The target is probable cystatin-15, from Laurasiatheria. Its site is a helix face flanked by loops and a short stretch rich in aromatic residues.

Target sequence: MFLKAPLLLGLIALGPHVSSPNFVDISKSTTSFAMCVEFAVFQFNQDHLDEYAYKLLWVGRSQRKRWTMIFLMDLEMGRTTCKKYDEDIENCPLQEGSGKKKMDCTFVVDARPWFSQFTLLNSTCVQK

Starting design, an 87-residue helical minibinder: DKEAEREVRLLIRLSKVLVRMGKKYAAKVKKADPQLAKPVRDDIKIIESFIKKAKNFKIAKARKALKELKRLRINYYKLLDAVIAAL

Folding the sequences together gives this model.
Amino acid sequence: MFLKAPLLLGLIALGPHVSSPNFVDISKSTTSFAMCVEFAVFQFNQDHLDEYAYKLLWVGRSQRKRWTMIFLMDLEMGRTTCKKYDEDIENCPLQEGSGKKKMDCTFVVDARPWFSQFTLLNSTCVQK
Amino acid sequence: DKEAEREVRLLIRLSKVLVRMGKKYAAKVKKADPQLAKPVRDDIKIIESFIKKAKNFKIAKARKALKELKRLRINYYKLLDAVIAAL
């Protein structure tokens, strides 16, 4: 009975075209979802060949597959001036000018929050 | 050992999410029932203290920090989700 009434009612607005019948919109503020977003950004920075860290700029879709802890998220990320292993990426300024780079990614994450285990099931990224 | 260090870094980031969500919750509780806000703030302080200590752990201490951080986060996660759903 996860994230039911208040957020689903708010998400009905204009959405006669809710995407997948198995994925439902959830609040970006859900703790499990927020942890999945942090995991996805962390994993992107580990896997991406760029020496600079990217930070979250915007969340598009925020969804969970029914009866599971599988989350889908659309994330826009921007290239920062900090290196990949800095602990405080959120306070790093974005690169500007010739170093400006943005990525739009869709991530699907399987979460085991109770055991601090997250698995990236799918990742599709496009540079803007 | 590099993998253990990466896992500690990830758990520190996830614990920061819990602190941020906890502070938002504590602010809502303070508005609705100020007497209940203190226990929430005290729990947040415990997690913040552990994050600060974990940032300075060497790899050998990182596995101990991982166990403690996971234990604290599980309890805090249950509390935050239940209350956010109620609000």
């Amino acid at each position: 009975m996860f994230l039911k009434a208040p957020l689903l009612l708010g998400l009905i607005a204009l959405g006669p075209h809710v995407s997948s019948p198995n994925f439902v919109d959830i609040s970006k503020s859900t703790t499990s979802f927020a942890m999945c977003v942090e995991f996805a950004v962390f994993q992107f920075n580990q896997d991406h060949l760029d020496e600079y860290a990217y930070k979250l700029l915007w969340v598009g879709r925020s969804q969970r597959k029914r009866w599971t802890m599988i989350f889908l998220m659309d994330l826009e990320m921007g290239r920062t001036t900090c290196k990949k292993y800095d602990e405080d990426i959120e306070n790093c300024p974005l690169q500007e000018g010739s170093g400006k780079k943005k990525m739009d990614c869709t991530f699907v994450v399987d979460a085991r929050p109770w055991f601090s285990q997250f698995t990236l099931l799918n990742s599709t990224c496009v540079q803007k | 050992d590099k993998e253990a260090e990466r896992e500690v870094r990830l758990l520190i980031r996830l614990s920061k999410v819990l602190v941020r969500m906890g502070k938002k919750y504590a602010a809502k509780v303070k508005k609705a029932d100020p007497q209940l806000a203190k226990p929430v703030r005290d729990d947040i302080k415990i997690i913040e203290s552990f994050i600060k200590k974990a940032k300075n752990f060497k790899i050998a201490k990182a596995r101990k920090a991982l166990k403690e951080l996971k234990r604290l986060r599980i309890n805090y996660y249950k509390l935050l989700d239940a209350v956010i759903a109620a609000l």

Binder helix 1 lies along the target's M35, E38, F39 and F42, while helix 3 meets the target around S32 and W114. All structures and binding effects here are computed, not measured.

## Variant 1

For R13K+L18N+Y77W, the model predicts greatly impaired binding. In the starting binder, R13 on helix 1 forms a salt bridge with target E38, L18 grazes target M35, and Y77 on helix 3 hydrogen-bonds to target S32. Tryptophan lacks that hydroxyl, but the variant has no reliable pose and the blame cannot be apportioned.

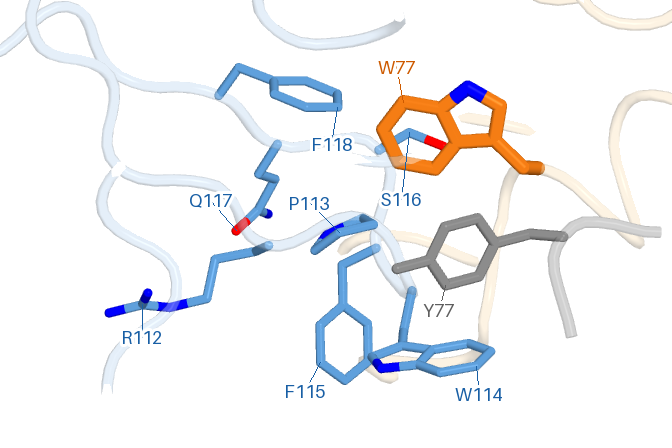
Y77W overlaid on the earlier pose near target P113, W114 and F115, with the old side chain gray, the new orange and target residues blue. Only one of the repeated predictions is pictured each time, with dashes for its possible hydrogen bonds; the description keeps to bonds found in a majority of the models.

## Variant 2

Against the running best, still the starting design, L18K+Y77W+D81E lowers predicted affinity. Binder D81 has no stable contact to lose. Likelier causes are a charge near the target's hydrophobic M35 or the bulkier ring at 77, though the pose is too uncertain to tell.

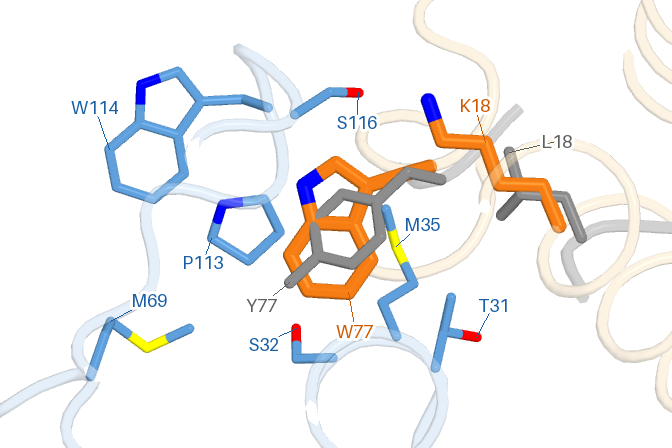
Y77W and L18K beside target T31, S32, M35 and W114.

## Variant 3

With R13F+M21S+Y77I present, the binder's hold is expected to loosen sharply. The mutations remove the charge facing target E38, shorten the side chain against target S29, and take away the ring between target M35 and W114. Any could matter, and no convincing pose emerges.

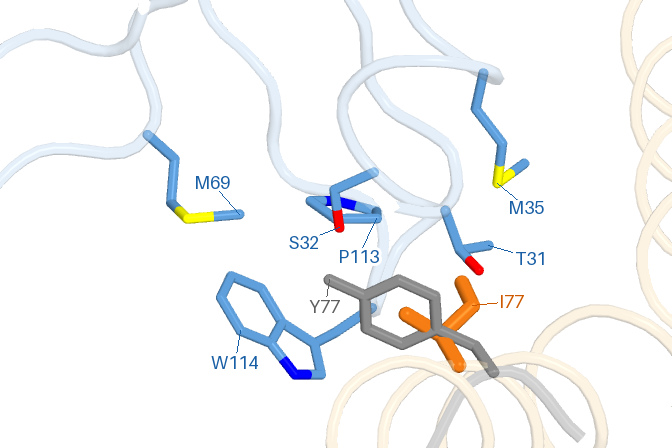
Y77I among target S32, M35, P113 and W114.

## Variant 4

The prediction for R6S+R13N+V17W is much weaker binding, with no settled pose. All lie on helix 1, where R6 touches target Q46 and V17 fits against target A34, M35 and E38. Tryptophan may crowd that spot, while asparagine cannot supply R13's salt bridge.

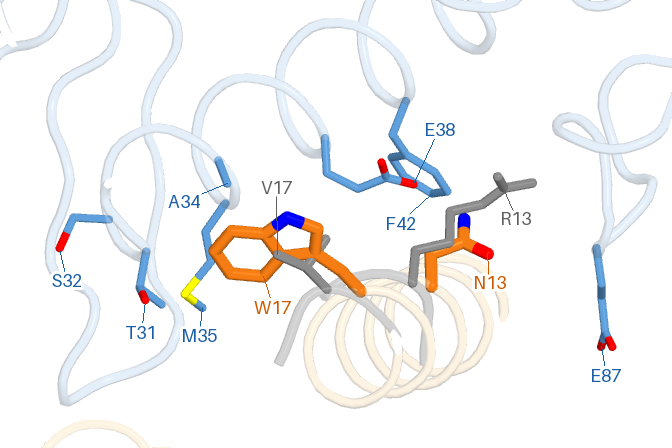
R13N and V17W overlaid on the earlier pose near target A34, M35, E38 and F42.

## Variant 5

Relative to the running best, K16E+M21F+D81E keeps computed affinity near baseline. The phenylalanine extends M21's contact with target S29 to T30, T31 and A34, while neither glutamate engages steadily. The extra packing brings no evident net gain, and the mutations are not kept.

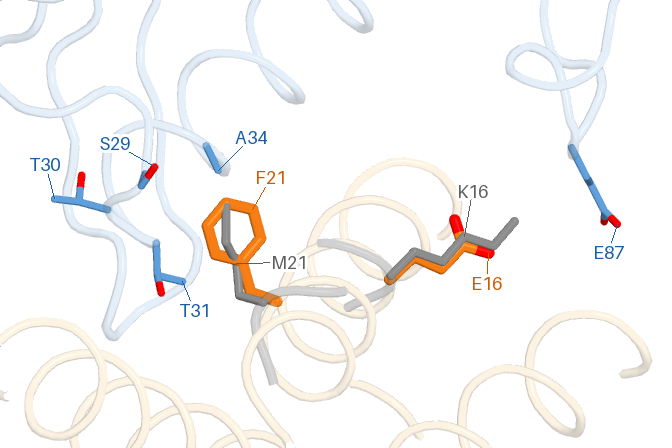
M21F and K16E with target S29, T30, T31, A34 and E87.

## Variant 6

Given R6K+L14V+K16D, the modelled grip loosens and the pose becomes uncertain. Binder L14 rests against target M35, E38 and F118, which valine may be too short to reach. Aspartate at 16 also puts a negative charge near target E87, another possible cost.

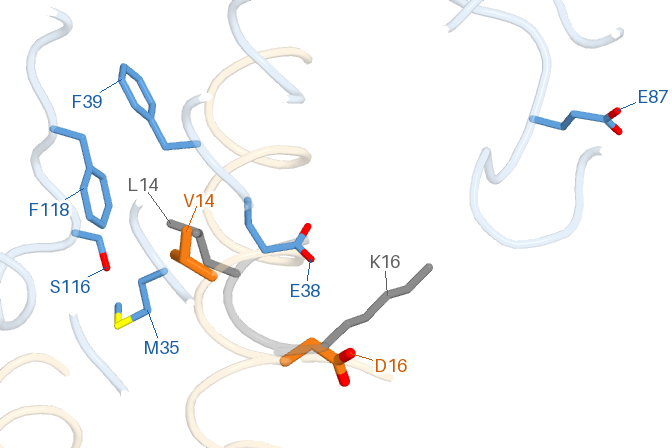
L14V and K16D near target M35, E38, E87 and F118.

## Variant 7

For L11Q+V17Y+L80Q, the model returns severely impaired binding and no dependable pose. The binder's leucines only brush target S116 and T31, respectively. Making them polar may hurt, and tyrosine, like tryptophan earlier, may be too large for V17's place against the target helix.

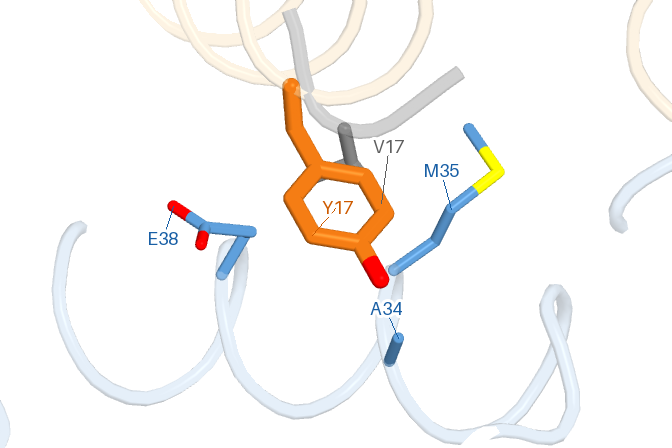
V17Y against target A34, M35 and E38.

## Variant 8

Compared with the running best, R13K alone lowers predicted affinity. The arginine lies against target F42 and pairs with E38, whereas the lysine variant cannot be placed reliably. Since the charge is preserved, the flat guanidinium group probably matters here.

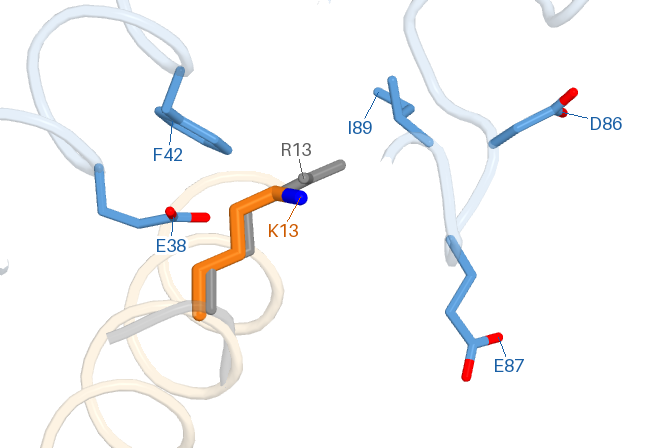
R13K near target E38, F42 and E87.

## Variant 9

With L18M in place, the binder's hold is expected to stay about the same. Leucine skims target T31 and M35, and methionine settles more fully against M35. A flexible hydrophobic chain seems tolerated, but L18 stays.

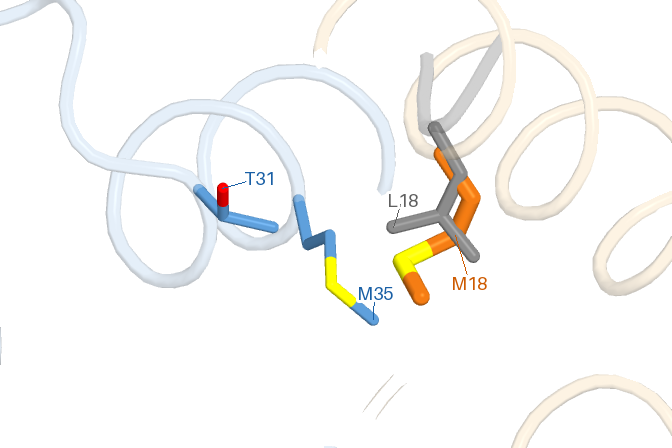
L18M beside target T31 and M35.

## Variant 10

The model gives L10A+Y25R+P39E greatly improved binding, making this the running best. At the far end of helix 1, where Y25 had no stable contact, R25 hydrogen-bonds to target T31 and the backbone of S29. A10 gives up leucine's packing against target F39 and F42, and the binder's E39, on helix 2, makes no lasting contact.

The pose shifts too. Binder R20 now forms salt bridges with target E38 and E90, and K16 with target E87. Binder R13 loses its bridge to E38, while R9 and V17 leave target Y85 and A34, respectively. The smaller residue at 10 and the new hydrogen bonds may together favor this seating, but no mutation is isolated. All three carry forward.

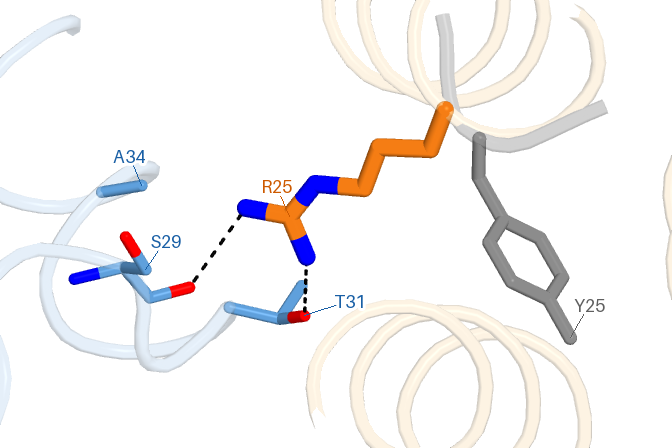
Y25R near target S29, T31 and A34, with the old binder overlaid on the new pose.

## Variant 11

Against the new running best, Y77L sharply lowers computed affinity. The tyrosine spans target T31, S32, M35 and P113. Leucine yields no trustworthy pose, suggesting that hydrophobicity alone cannot replace the ring.

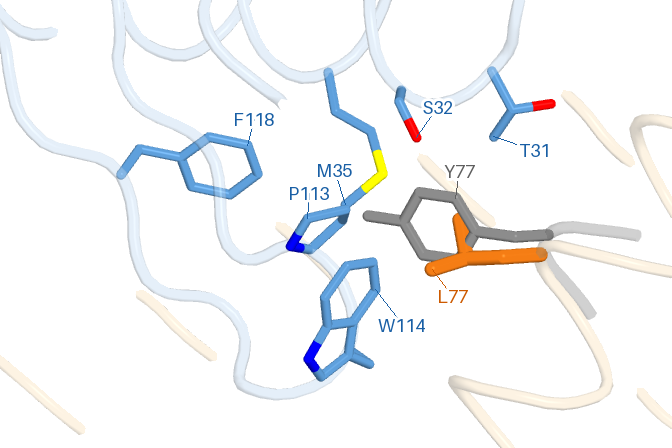
Y77L among target T31, S32, M35 and P113.

## Variant 12

When R13A+R20K+L79N is present, the predicted hold slackens greatly and the pose is unresolved. Alanine removes R13's reach to target F42, and lysine may span target E38 and E90 less well than R20. Binder L79 has no steady target contact, so any effect there may come through the fold.

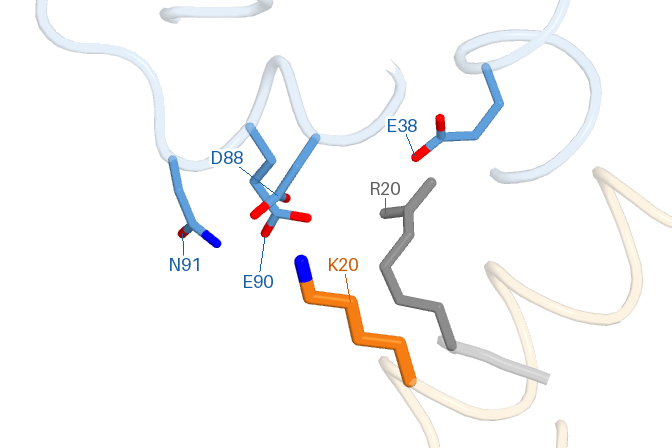
R20K overlaid on the earlier pose near target E38 and E90.

## Variant 13

L14A+R20Y+R25H comes out of the model with much poorer binding and no clear placement. Each mutation threatens something: L14's packing against target M35, S116 and F118, R20's salt bridges, and R25's hydrogen bonds. Their separate costs are unknown.

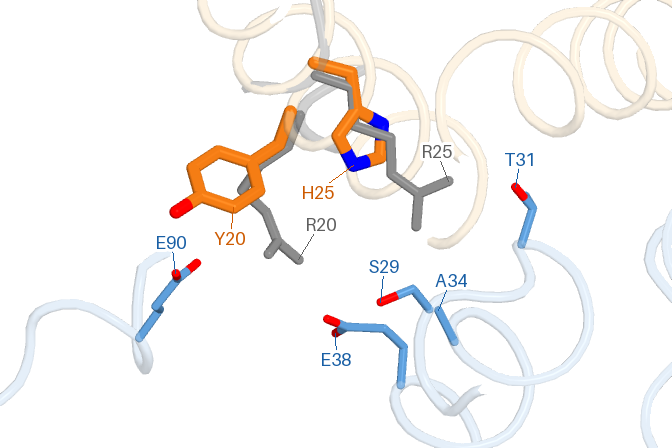
R20Y and R25H overlaid on the earlier pose near target S29, T31, E38 and E90.

## Variant 14

With the running best as baseline, L80S lowers predicted affinity steeply, leaving no firm pose. Since the shift, L80 on helix 3 sits against target T31. Serine is probably too small and polar to cover that surface.

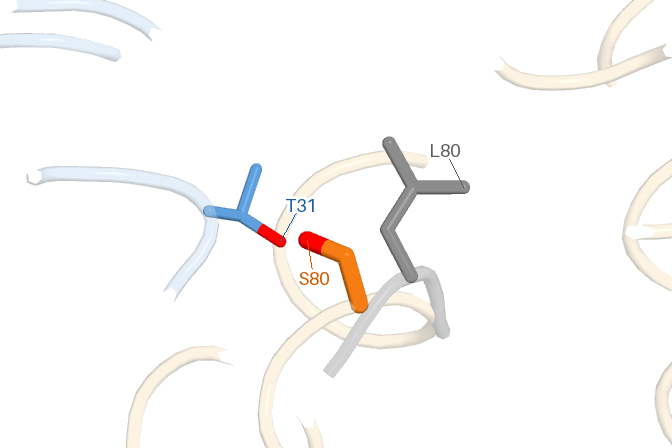
L80S overlaid on the earlier pose beside target T31.

## Variant 15

Once Y77V is introduced, the binder's grip is expected to weaken greatly, and its position is ill defined. Valine presumably cannot fill the space tyrosine occupies between target T31, M35 and P113, echoing the leucine result.

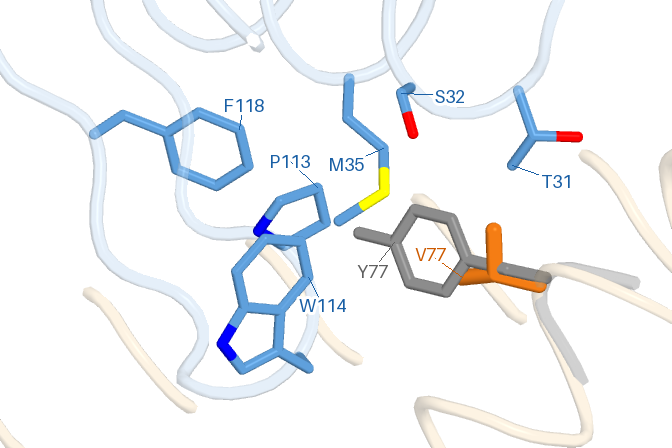
Y77V among target T31, S32, M35 and P113.

## Variant 16

For L18I, the model predicts badly impaired binding, without a credible pose. Binder L18 now leans on target M35. Methionine was tolerated, albeit in the earlier pose, so the trouble may be isoleucine's branching next to the backbone.

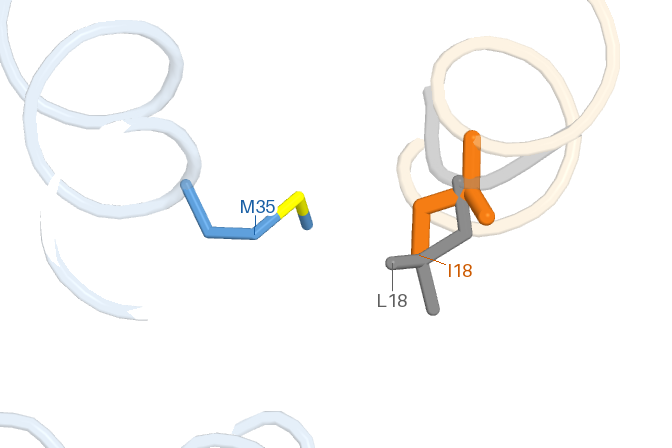
L18I overlaid on the earlier pose beside target M35.

## Variant 17

Set against the running best, K70F greatly reduces computed affinity. K70 on helix 3 lies against target F115, where another aromatic ring might seem welcome. The variant gives no reliable pose, and the contacts do not explain the loss.

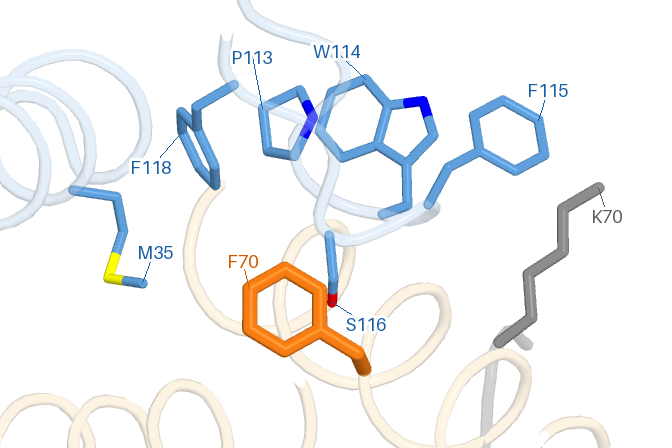
K70F overlaid on the earlier pose near target W114, F115 and S116.

## Variant 18

With R13H present, the predicted hold tightens greatly, and this becomes the running best. Histidine lies against target F42, as arginine did. Nearby, binder R6 gains a salt bridge with target D47, and R9 meets target F42 and hydrogen-bonds to Q46. Binder L14 lets go of target S116, and M21 of target A34 and M35. With R20 now serving target E38, position 13 may no longer need a charge, and a compact, flat ring may let the start of helix 1 settle better.

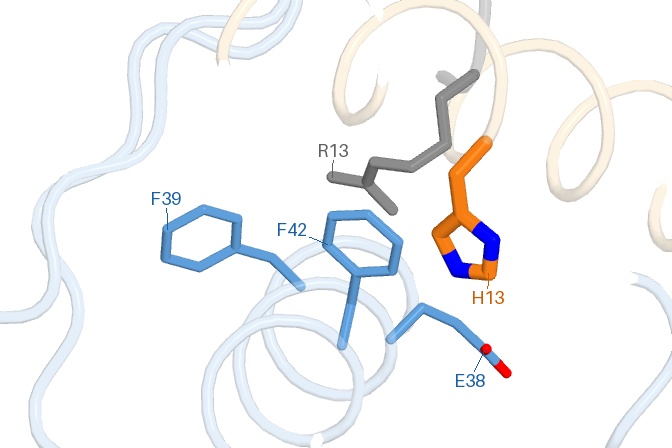
R13H beside target E38, F39 and F42.

## Variant 19

The modelled result of A10L+A27K+Y77K is far weaker binding, with no definite pose. Binder A10 by now touches target F42, so leucine may no longer fit, while A27 has no stable contact. Lysine at 77 trades the ring against target M35, P113 and W114 for a charge, a plausible cost that is not isolated here.

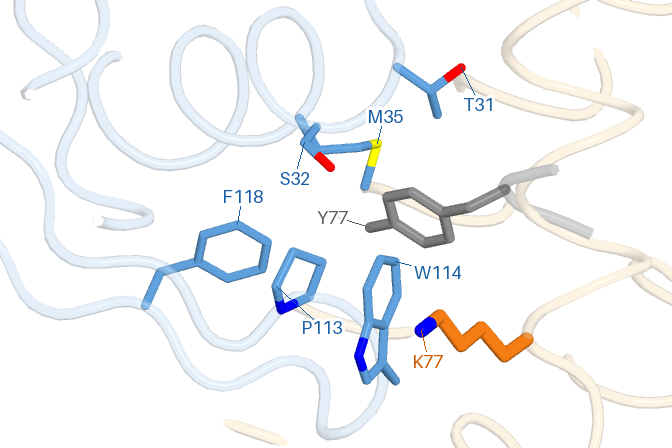
Y77K overlaid on the earlier pose near target M35, P113 and W114.

## What the target wants

The best design is variant 18, carrying L10A+R13H+Y25R+P39E. It has a confidently modelled interface and is predicted to bind far better than the start.

Final sequence: DKEAEREVRALIHLSKVLVRMGKKRAAKVKKADPQLAKEVRDDIKIIESFIKKAKNFKIAKARKALKELKRLRINYYKLLDAVIAAL

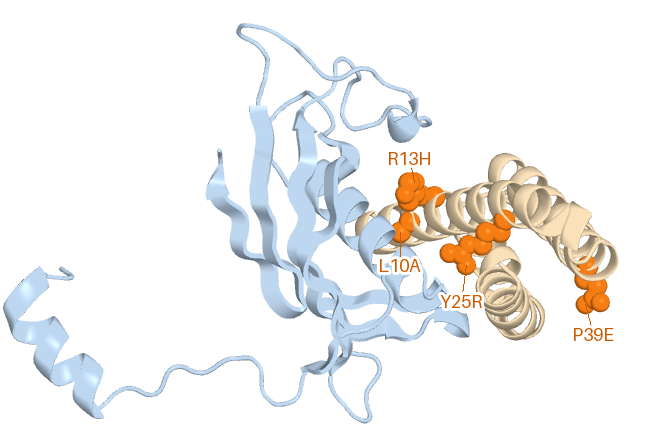
The final complex, with the target pale blue, the binder pale orange and side chains that differ from the start as orange spheres.

The predictions favor a closely fitted hydrophobic center around target M35, built from binder L14, V17, L18 and Y77, with L80 covering target T31. Position 77 appears to need tyrosine: leucine and valine each do poorly alone, as does every combination replacing it. Isoleucine at 18, serine at 80 and phenylalanine at 70 are best avoided. Large rings at 17 and smaller residues at 14 also look unfavorable, though only tested in combination.

Around that center, the predictions favor basic side chains facing the target's acids: binder R6 with D47, K16 with E87, R20 with E38 and E90, and K24 with E90. Binder R25 and D81 hydrogen-bond to target T31, and R73 to target S116 and the W114 backbone. Facing target F42, the favored arrangement is compact, with alanine at 10 and histidine at 13, at least once R20 has taken over the salt bridge to E38.